# A minibinder along the strand edge of a DUF1826 protein

We began with a 63-residue minibinder that laid one of its strands alongside a strand of its target, a DUF1826 domain-containing protein from Acidisoma cellulosilyticum. Every structure and binding outcome here was computed, and none was measured.

The target: MPSVLDRIHSSDTGLAIWRRFTRLNLLVSASTLLTRPPFTLTIADAPEMAARRLCHDLLLFHWALYADFRRLATRFSTLAASPVVRMRLEHVTDDSCGKFHVDAVGLRLLCTYVGPGTEWVDPGGKIRRMTTMEVAVFKGSAFPGAGPRVLHRSPPLSTGTLVGQSRLVLCIDAVP

The starting design: MVVIIEYIEEDGKEKLRVIYDGVPWVFEITEPPTISITKKGWLRIRLNPNRSIDIKLKGVELN

This is the structural model for those sequences.
């Protein structure tokens, strides 16, 4: 249920997770982007236009993937009360941003379409990892109030059990 | 490895075509792009203040 993301506005919540099943048509479509060299594509616009330009700039003509980008961008725009969003799509093959952190923004949405998901630290100090296709919204340091913030990172890809894996990651921020 | 960057016109619109490692990108443009190499050695194309792409170049190390 995408409405579960509304819980991010509760004062005791620093992370909201929309758990959703991996859809084969989305996975196949998104996986085609991993044949490209690693890249970071960033677009700031109204949510539907940002999603459309993201797909056009990648020569993607898959309705299902565009619809999902649009759905997440629109949902985030509502959650953050921001008519302009910044969408960043990354093909990641290394350990960039491998330290646990809190983002210097109000809210941030993350979804890993291909590969291992974002790692985060639960209240007990245990490292958790999101599954592919799950959608997370994190409070950042700029979000008003003194409530909890949840440390998170990109999973390490150069050592350990994930060696050789790649990630396709969508990040959405509000533009002030 | 070769990066091809060219201005083209399609359907009456100016576009920038970038080809690297056999992979194309095509961007509709309304202003001249800025092209640079990032500190990590990636190709950066700034299409406007709100739109950019960084592409990892094989075999480039800048330290």

The binder's Asn50, Ser52, Asp54 and Lys56 made backbone hydrogen bonds with the target's Ala44, Thr42, Thr40 and Pro38, respectively. Between them, binder Arg51 formed a salt bridge with target Asp57, and binder Ile53 rested on target Phe39 and Leu41. The binder's Tyr20, Val23, Trp25 and Ile55 gathered around target Pro37, its Trp42 covered target Pro38 and Phe39, and its Phe27 leaned on target Asp57.

Each design was made from the best one so far, which we'll call the parent.

## F27R/R51I/K56Q

The binder bearing F27R/R51I/K56Q was predicted to engage the target less tightly than the parent. It could not be placed reliably, leaving only the old contacts as clues. Binder Phe27 and Arg51 had both met target Asp57, so replacing them together may have undone that patch.

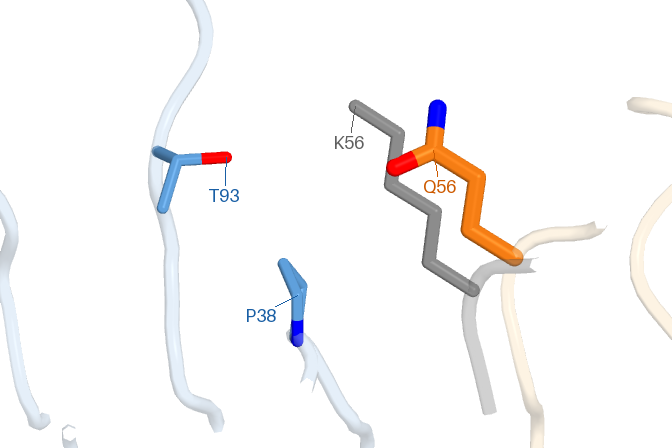
K56Q overlaid on the parent's pose, with the old side chain gray, the new one orange, and target Pro38 and Thr93 blue. Throughout, dashed lines are the polar contacts of just the one model drawn; the discussion ignores those that don't recur across predictions.

## F27I/K40P/I53V

In the model, the F27I/K40P/I53V variant seemed to bind less strongly than the parent. Its position was uncertain. Smaller side chains might have covered target Asp57, Phe39 and Leu41 less well, while proline could have strained the binder loop near target Ser96.

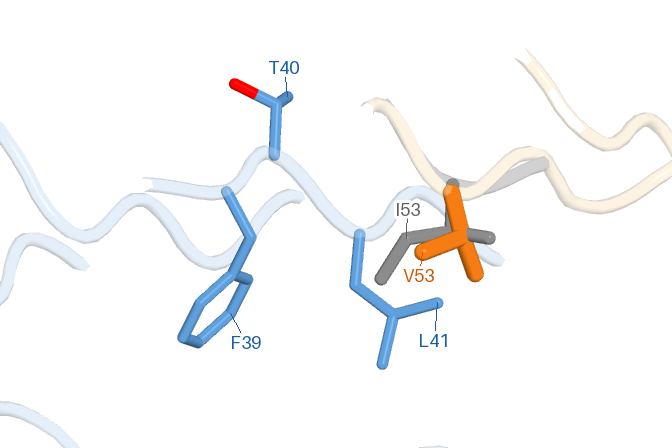
I53V overlaid on the parent's pose, beside target Phe39, Thr40 and Leu41.

## E9D/P24E/R51Y

E9D/P24E/R51Y weakened predicted binding. Again, no dependable arrangement emerged. Binder Glu9 had lacked a lasting contact, whereas Pro24 had met target Arg36 and Leu59, and Arg51 had paired with target Asp57, making those two mutations the likelier suspects.

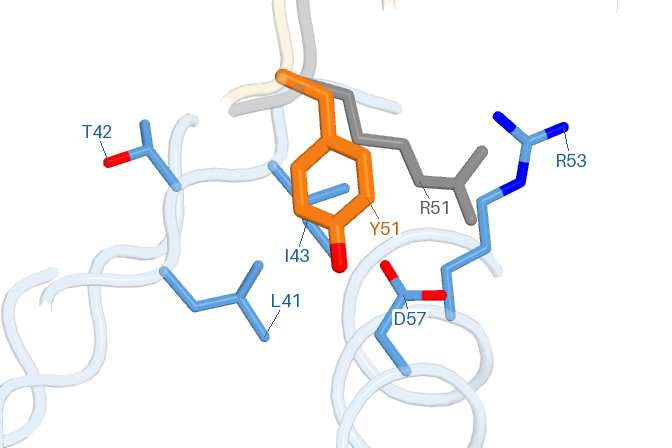
R51Y overlaid on the parent's pose, near target Leu41, Ile43, Arg53 and Asp57.

## P24V/E31Q

Following P24V/E31Q, the complex showed improved predicted binding, and this design became the parent. Binder Pro24 had made a backbone hydrogen bond to target Arg36 and packed against Leu59; valine only grazed both. Binder position 31 stayed off the interface, and Ile53 lost touch with target Phe39. These contacts did not explain the gain.

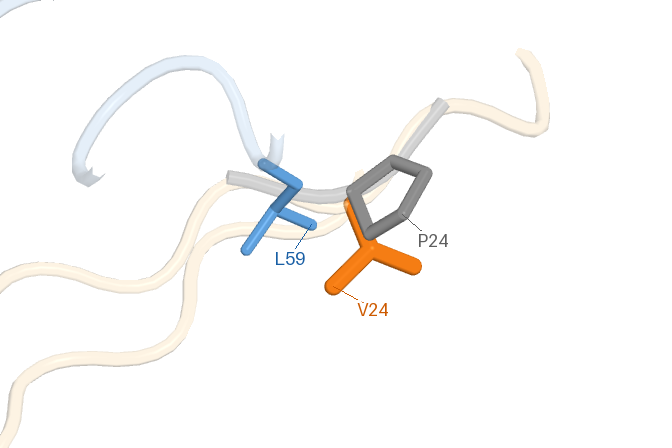
P24V beside target Leu59.

## E28D/K56R

Here was the takeaway for E28D/K56R: predicted binding deteriorated. Binder Arg56 kept lysine's contacts with target Pro38 and added a hydrogen bond to target Thr93. But binder Glu28 had formed a salt bridge with target Arg53, and the shorter aspartate merely brushed target His56. That loss may have outweighed the new bond.

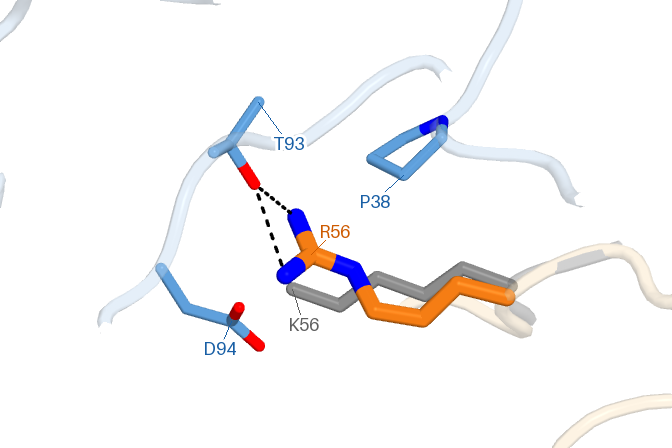
K56R with target Pro38, Thr93 and Asp94.

## E14Q

E14Q, applied to this binder, yielded a much tighter predicted binder, and it was carried forward. Neither glutamate nor glutamine touched the target consistently, so the contacts offered no explanation. Removing a negative charge might have helped the binder's own fold or its overall electrostatics.

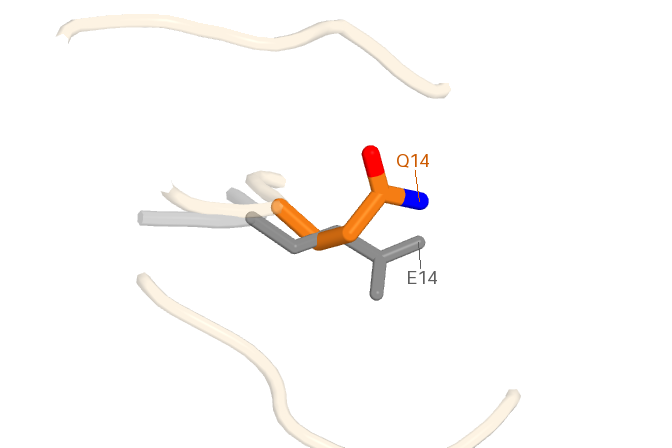
E14Q, with no target residue near enough to draw.

## E6A/R51Y

The binder bearing E6A/R51Y was predicted to engage the target about as tightly as the parent, which was retained. Binder position 6 remained off the interface. Tyr51 gave up the salt bridge but hydrogen-bonded to target Asp57 and lay against target Leu41, Ile43 and Arg53. Those contacts, plus relief from repulsion with target Arg53, plausibly made up the difference.

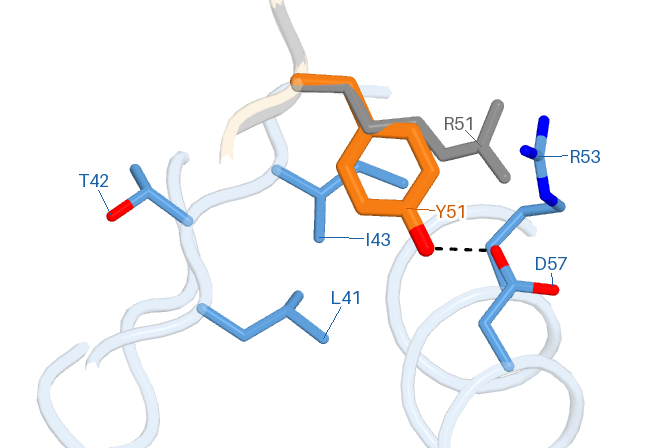
R51Y among target Leu41, Thr42, Ile43, Arg53 and Asp57.

## V23F/F27Q/R51K

The V23F/F27Q/R51K variant seemed, by computation, to bind far less strongly than the parent. It found no convincing placement. Keeping a positive charge at binder position 51 was not enough in this combination: phenylalanine may have crowded target Arg36 and Pro37, and glutamine removed the ring beside target Asp57.

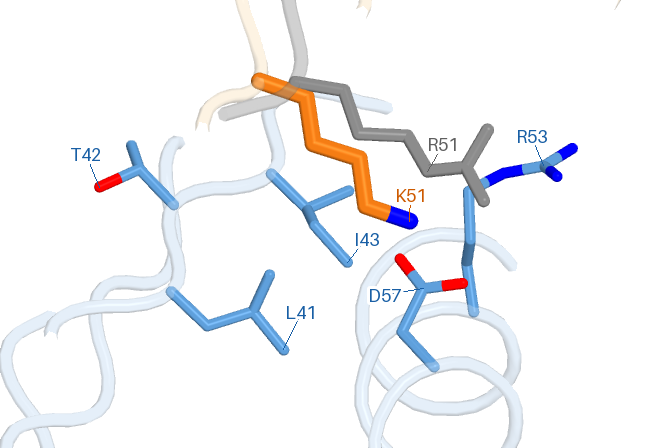
R51K overlaid on the parent's pose, near target Leu41, Ile43, Arg53 and Asp57.

## F27S/K40F/R51N

F27S/K40F/R51N greatly weakened predicted binding. The new contacts could not be trusted, but the mutations replaced two partners of target Asp57, along with binder Lys40, which had hydrogen-bonded to target Ser96. Any of these could have mattered.

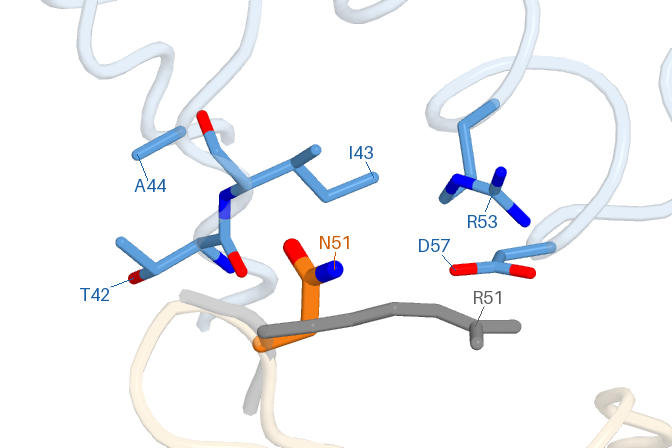
R51N overlaid on the parent's pose, near target Ile43, Ala44, Arg53 and Asp57.

## V26I/T34D/N48D

Following V26I/T34D/N48D, the modelled complex showed improved binding, giving us a new parent. Binder Ile26 skimmed target Asp57 as valine had, and positions 34 and 48 still made no lasting contact. Binder Arg51 shifted its packing from target Arg53 to Ile43, perhaps a more comfortable neighbor, but no single mutation could be credited.

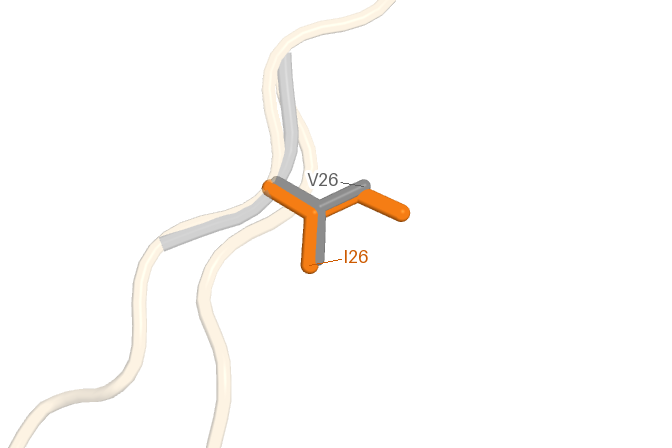
V26I, with no target residue within drawing range.

## W25Y/S52L

The takeaway for W25Y/S52L was that computed binding deteriorated. Binder Tyr25 settled against target Leu58, which tryptophan had only brushed, and Leu52 kept the backbone bond to target Thr42. However, binder Val23 lost its packing against target Pro37, as did Ile53 against target Phe39, which may have cost more.

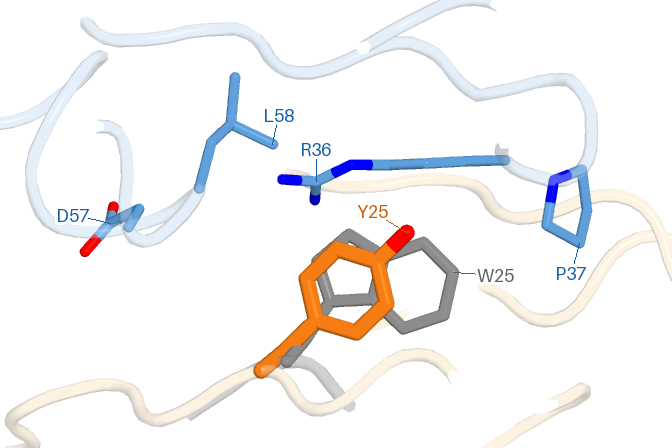
W25Y with target Arg36, Pro37, Asp57 and Leu58.

## V23L/V24K

V23L/V24K yielded a looser binder in the prediction. Binder Lys24 gained a backbone hydrogen bond to target Arg36, but Leu23 reached only Arg36, where valine had also covered Pro37. Although binder Ile55 picked up that proline, contacts with target Phe39 and Ser96 were lost, suggesting a poorer overall fit.

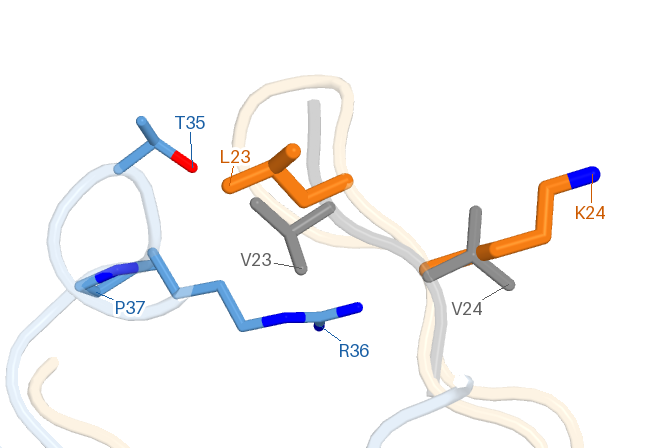
V23L/V24K beside target Thr35, Arg36 and Pro37.

## R51M/I53N

The binder bearing R51M/I53N was predicted to engage the target far less tightly than the parent. Its placement was unresolved. Methionine could not form the salt bridge to target Asp57, and polar asparagine was probably a poor partner for the target's greasy Phe39 and Leu41.

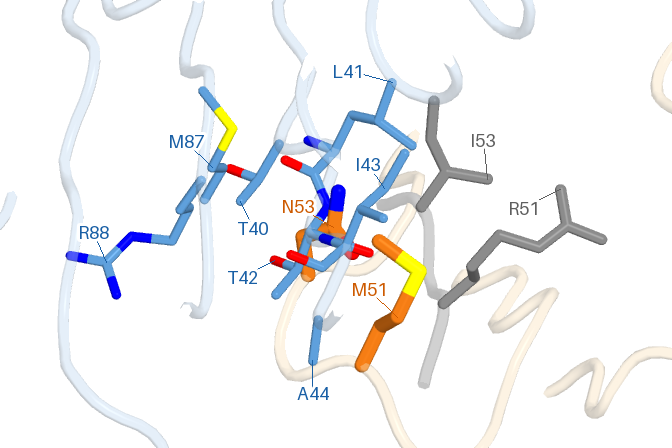
R51M/I53N overlaid on the parent's pose, along target Thr40 through Ala44.

## R51A/D54N/I55L

The R51A/D54N/I55L variant appeared in the model to bind much less strongly than the parent. Binder Asn54 preserved the backbone bond to target Thr40, and position 55 still touched only lightly. Ala51, though, could not reach target Asp57. That seemed the likeliest cost, despite a new salt bridge between binder Asp48 and target Arg53.

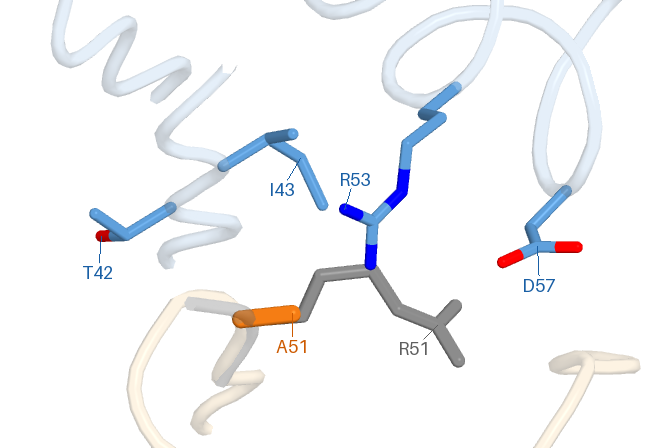
R51A with target Thr42, Ile43, Arg53 and Asp57.

## F27Y/K40T

F27Y/K40T sharply weakened computed binding. Binder Tyr27 still lay against target Asp57, but Thr40 lost lysine's salt bridge to target Asp94 and hydrogen bond to Ser96. That pointed toward the loop mutation, without clearing tyrosine's extra hydroxyl.

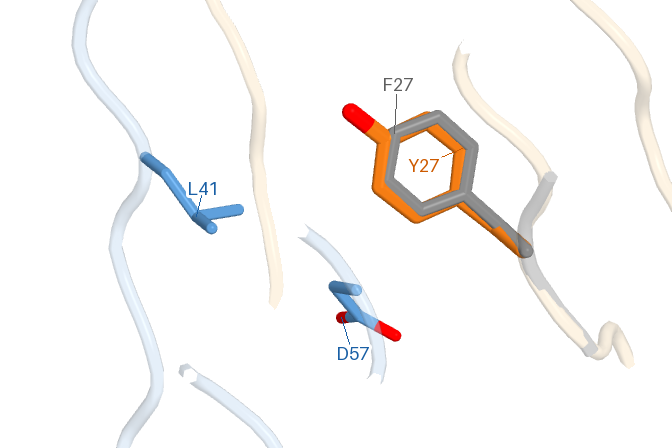
F27Y beside target Leu41 and Asp57.

## K39R/L47F

Following K39R/L47F, predicted binding improved, and both mutations were kept. Neither position contacted the target steadily, before or after. Binder Ile55 gained packing against target Pro37, while Lys40 lost its bond to target Ser96 and Ile53 left target Phe39. This mixed exchange gave no clear explanation.

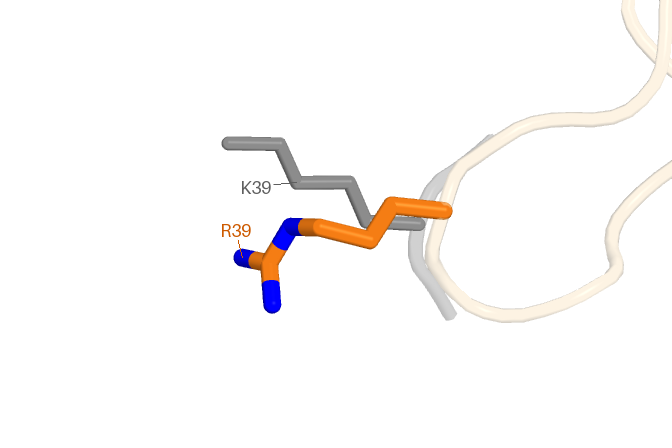
K39R, with no target residue close enough to show.

## N50D/S52T

The takeaway for N50D/S52T: predicted binding held about steady, and the parent stayed. Both binder positions kept their bonds to target Ala44 and Thr42. Those bonds ran through the backbone, presumably why similarly sized side chains were tolerated.

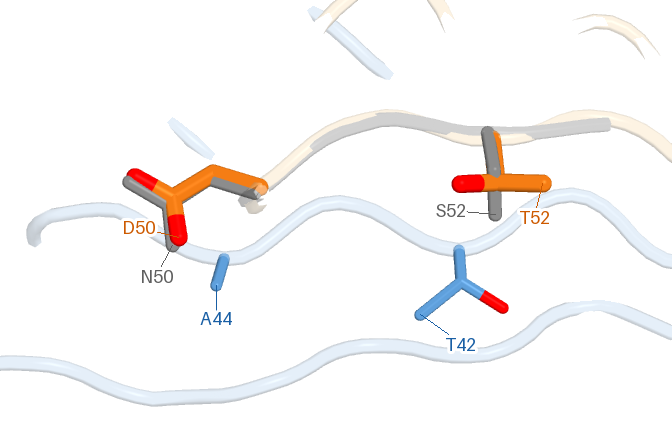
N50D/S52T opposite target Thr42 and Ala44.

## R51I/I53L

R51I/I53L yielded a much looser predicted binder than the parent. Binder Leu53 added target Phe39 to its Leu41 contact, and Ile51 nestled against target Ile43 and Arg53. But the salt bridge to target Asp57 was gone, and extra packing apparently could not replace it.

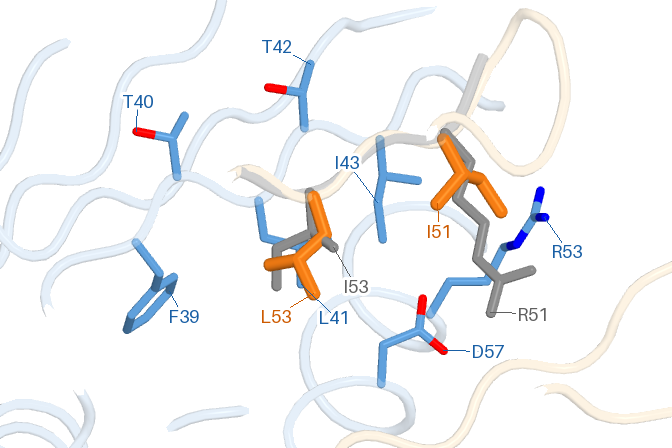
R51I/I53L with target Phe39, Leu41, Ile43, Arg53 and Asp57.

## E14Q/P24V/V26I/E31Q/T34D/K39R/L47F/N48D

The best design was the one completed by K39R/L47F. It was predicted to bind far better than the start, with a confidently modelled interface.

Its sequence: MVVIIEYIEEDGKQKLRVIYDGVVWIFEITQPPDISITRKGWLRIRFDPNRSIDIKLKGVELN

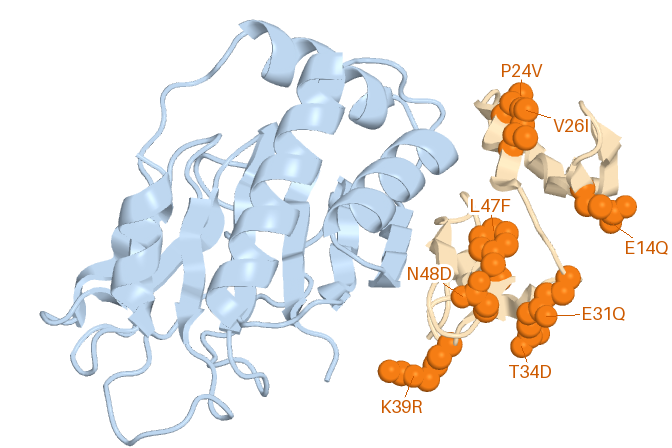
The final complex, with the target pale blue, the binder pale orange, and side chains that differ from the start as orange spheres.

## What this target wanted

So what did the predictions favor? First, a binder strand paired with the target from Pro38 to Ala44, through the backbone of binder positions 50, 52, 54 and 56. Conservative swaps at 50 and 52 were tolerated.

Second, they favored a long side chain at binder position 51 with a polar bond to target Asp57. Arginine served, and tyrosine matched it in one of two combinations. Designs with isoleucine, methionine, alanine, asparagine or even lysine fared worse, though always alongside other mutations.

Third, they favored keeping the binder's hydrophobic contacts: Ile53 on target Leu41, Tyr20, Val23 and Ile55 on Pro37, Trp25 and Trp42 around Phe39, and Phe27 against Asp57. Binder Lys40 and Glu28, which reached opposite charges in some parents, also looked worth preserving.

The gains came from mutations at the fringe of the interface or away from it, with only E14Q tested alone. The predictions therefore favored varying those outer positions, while avoiding bulkier residues at binder position 23, replacements for Phe27 or Ile53, and loss of the polar bond to target Asp57.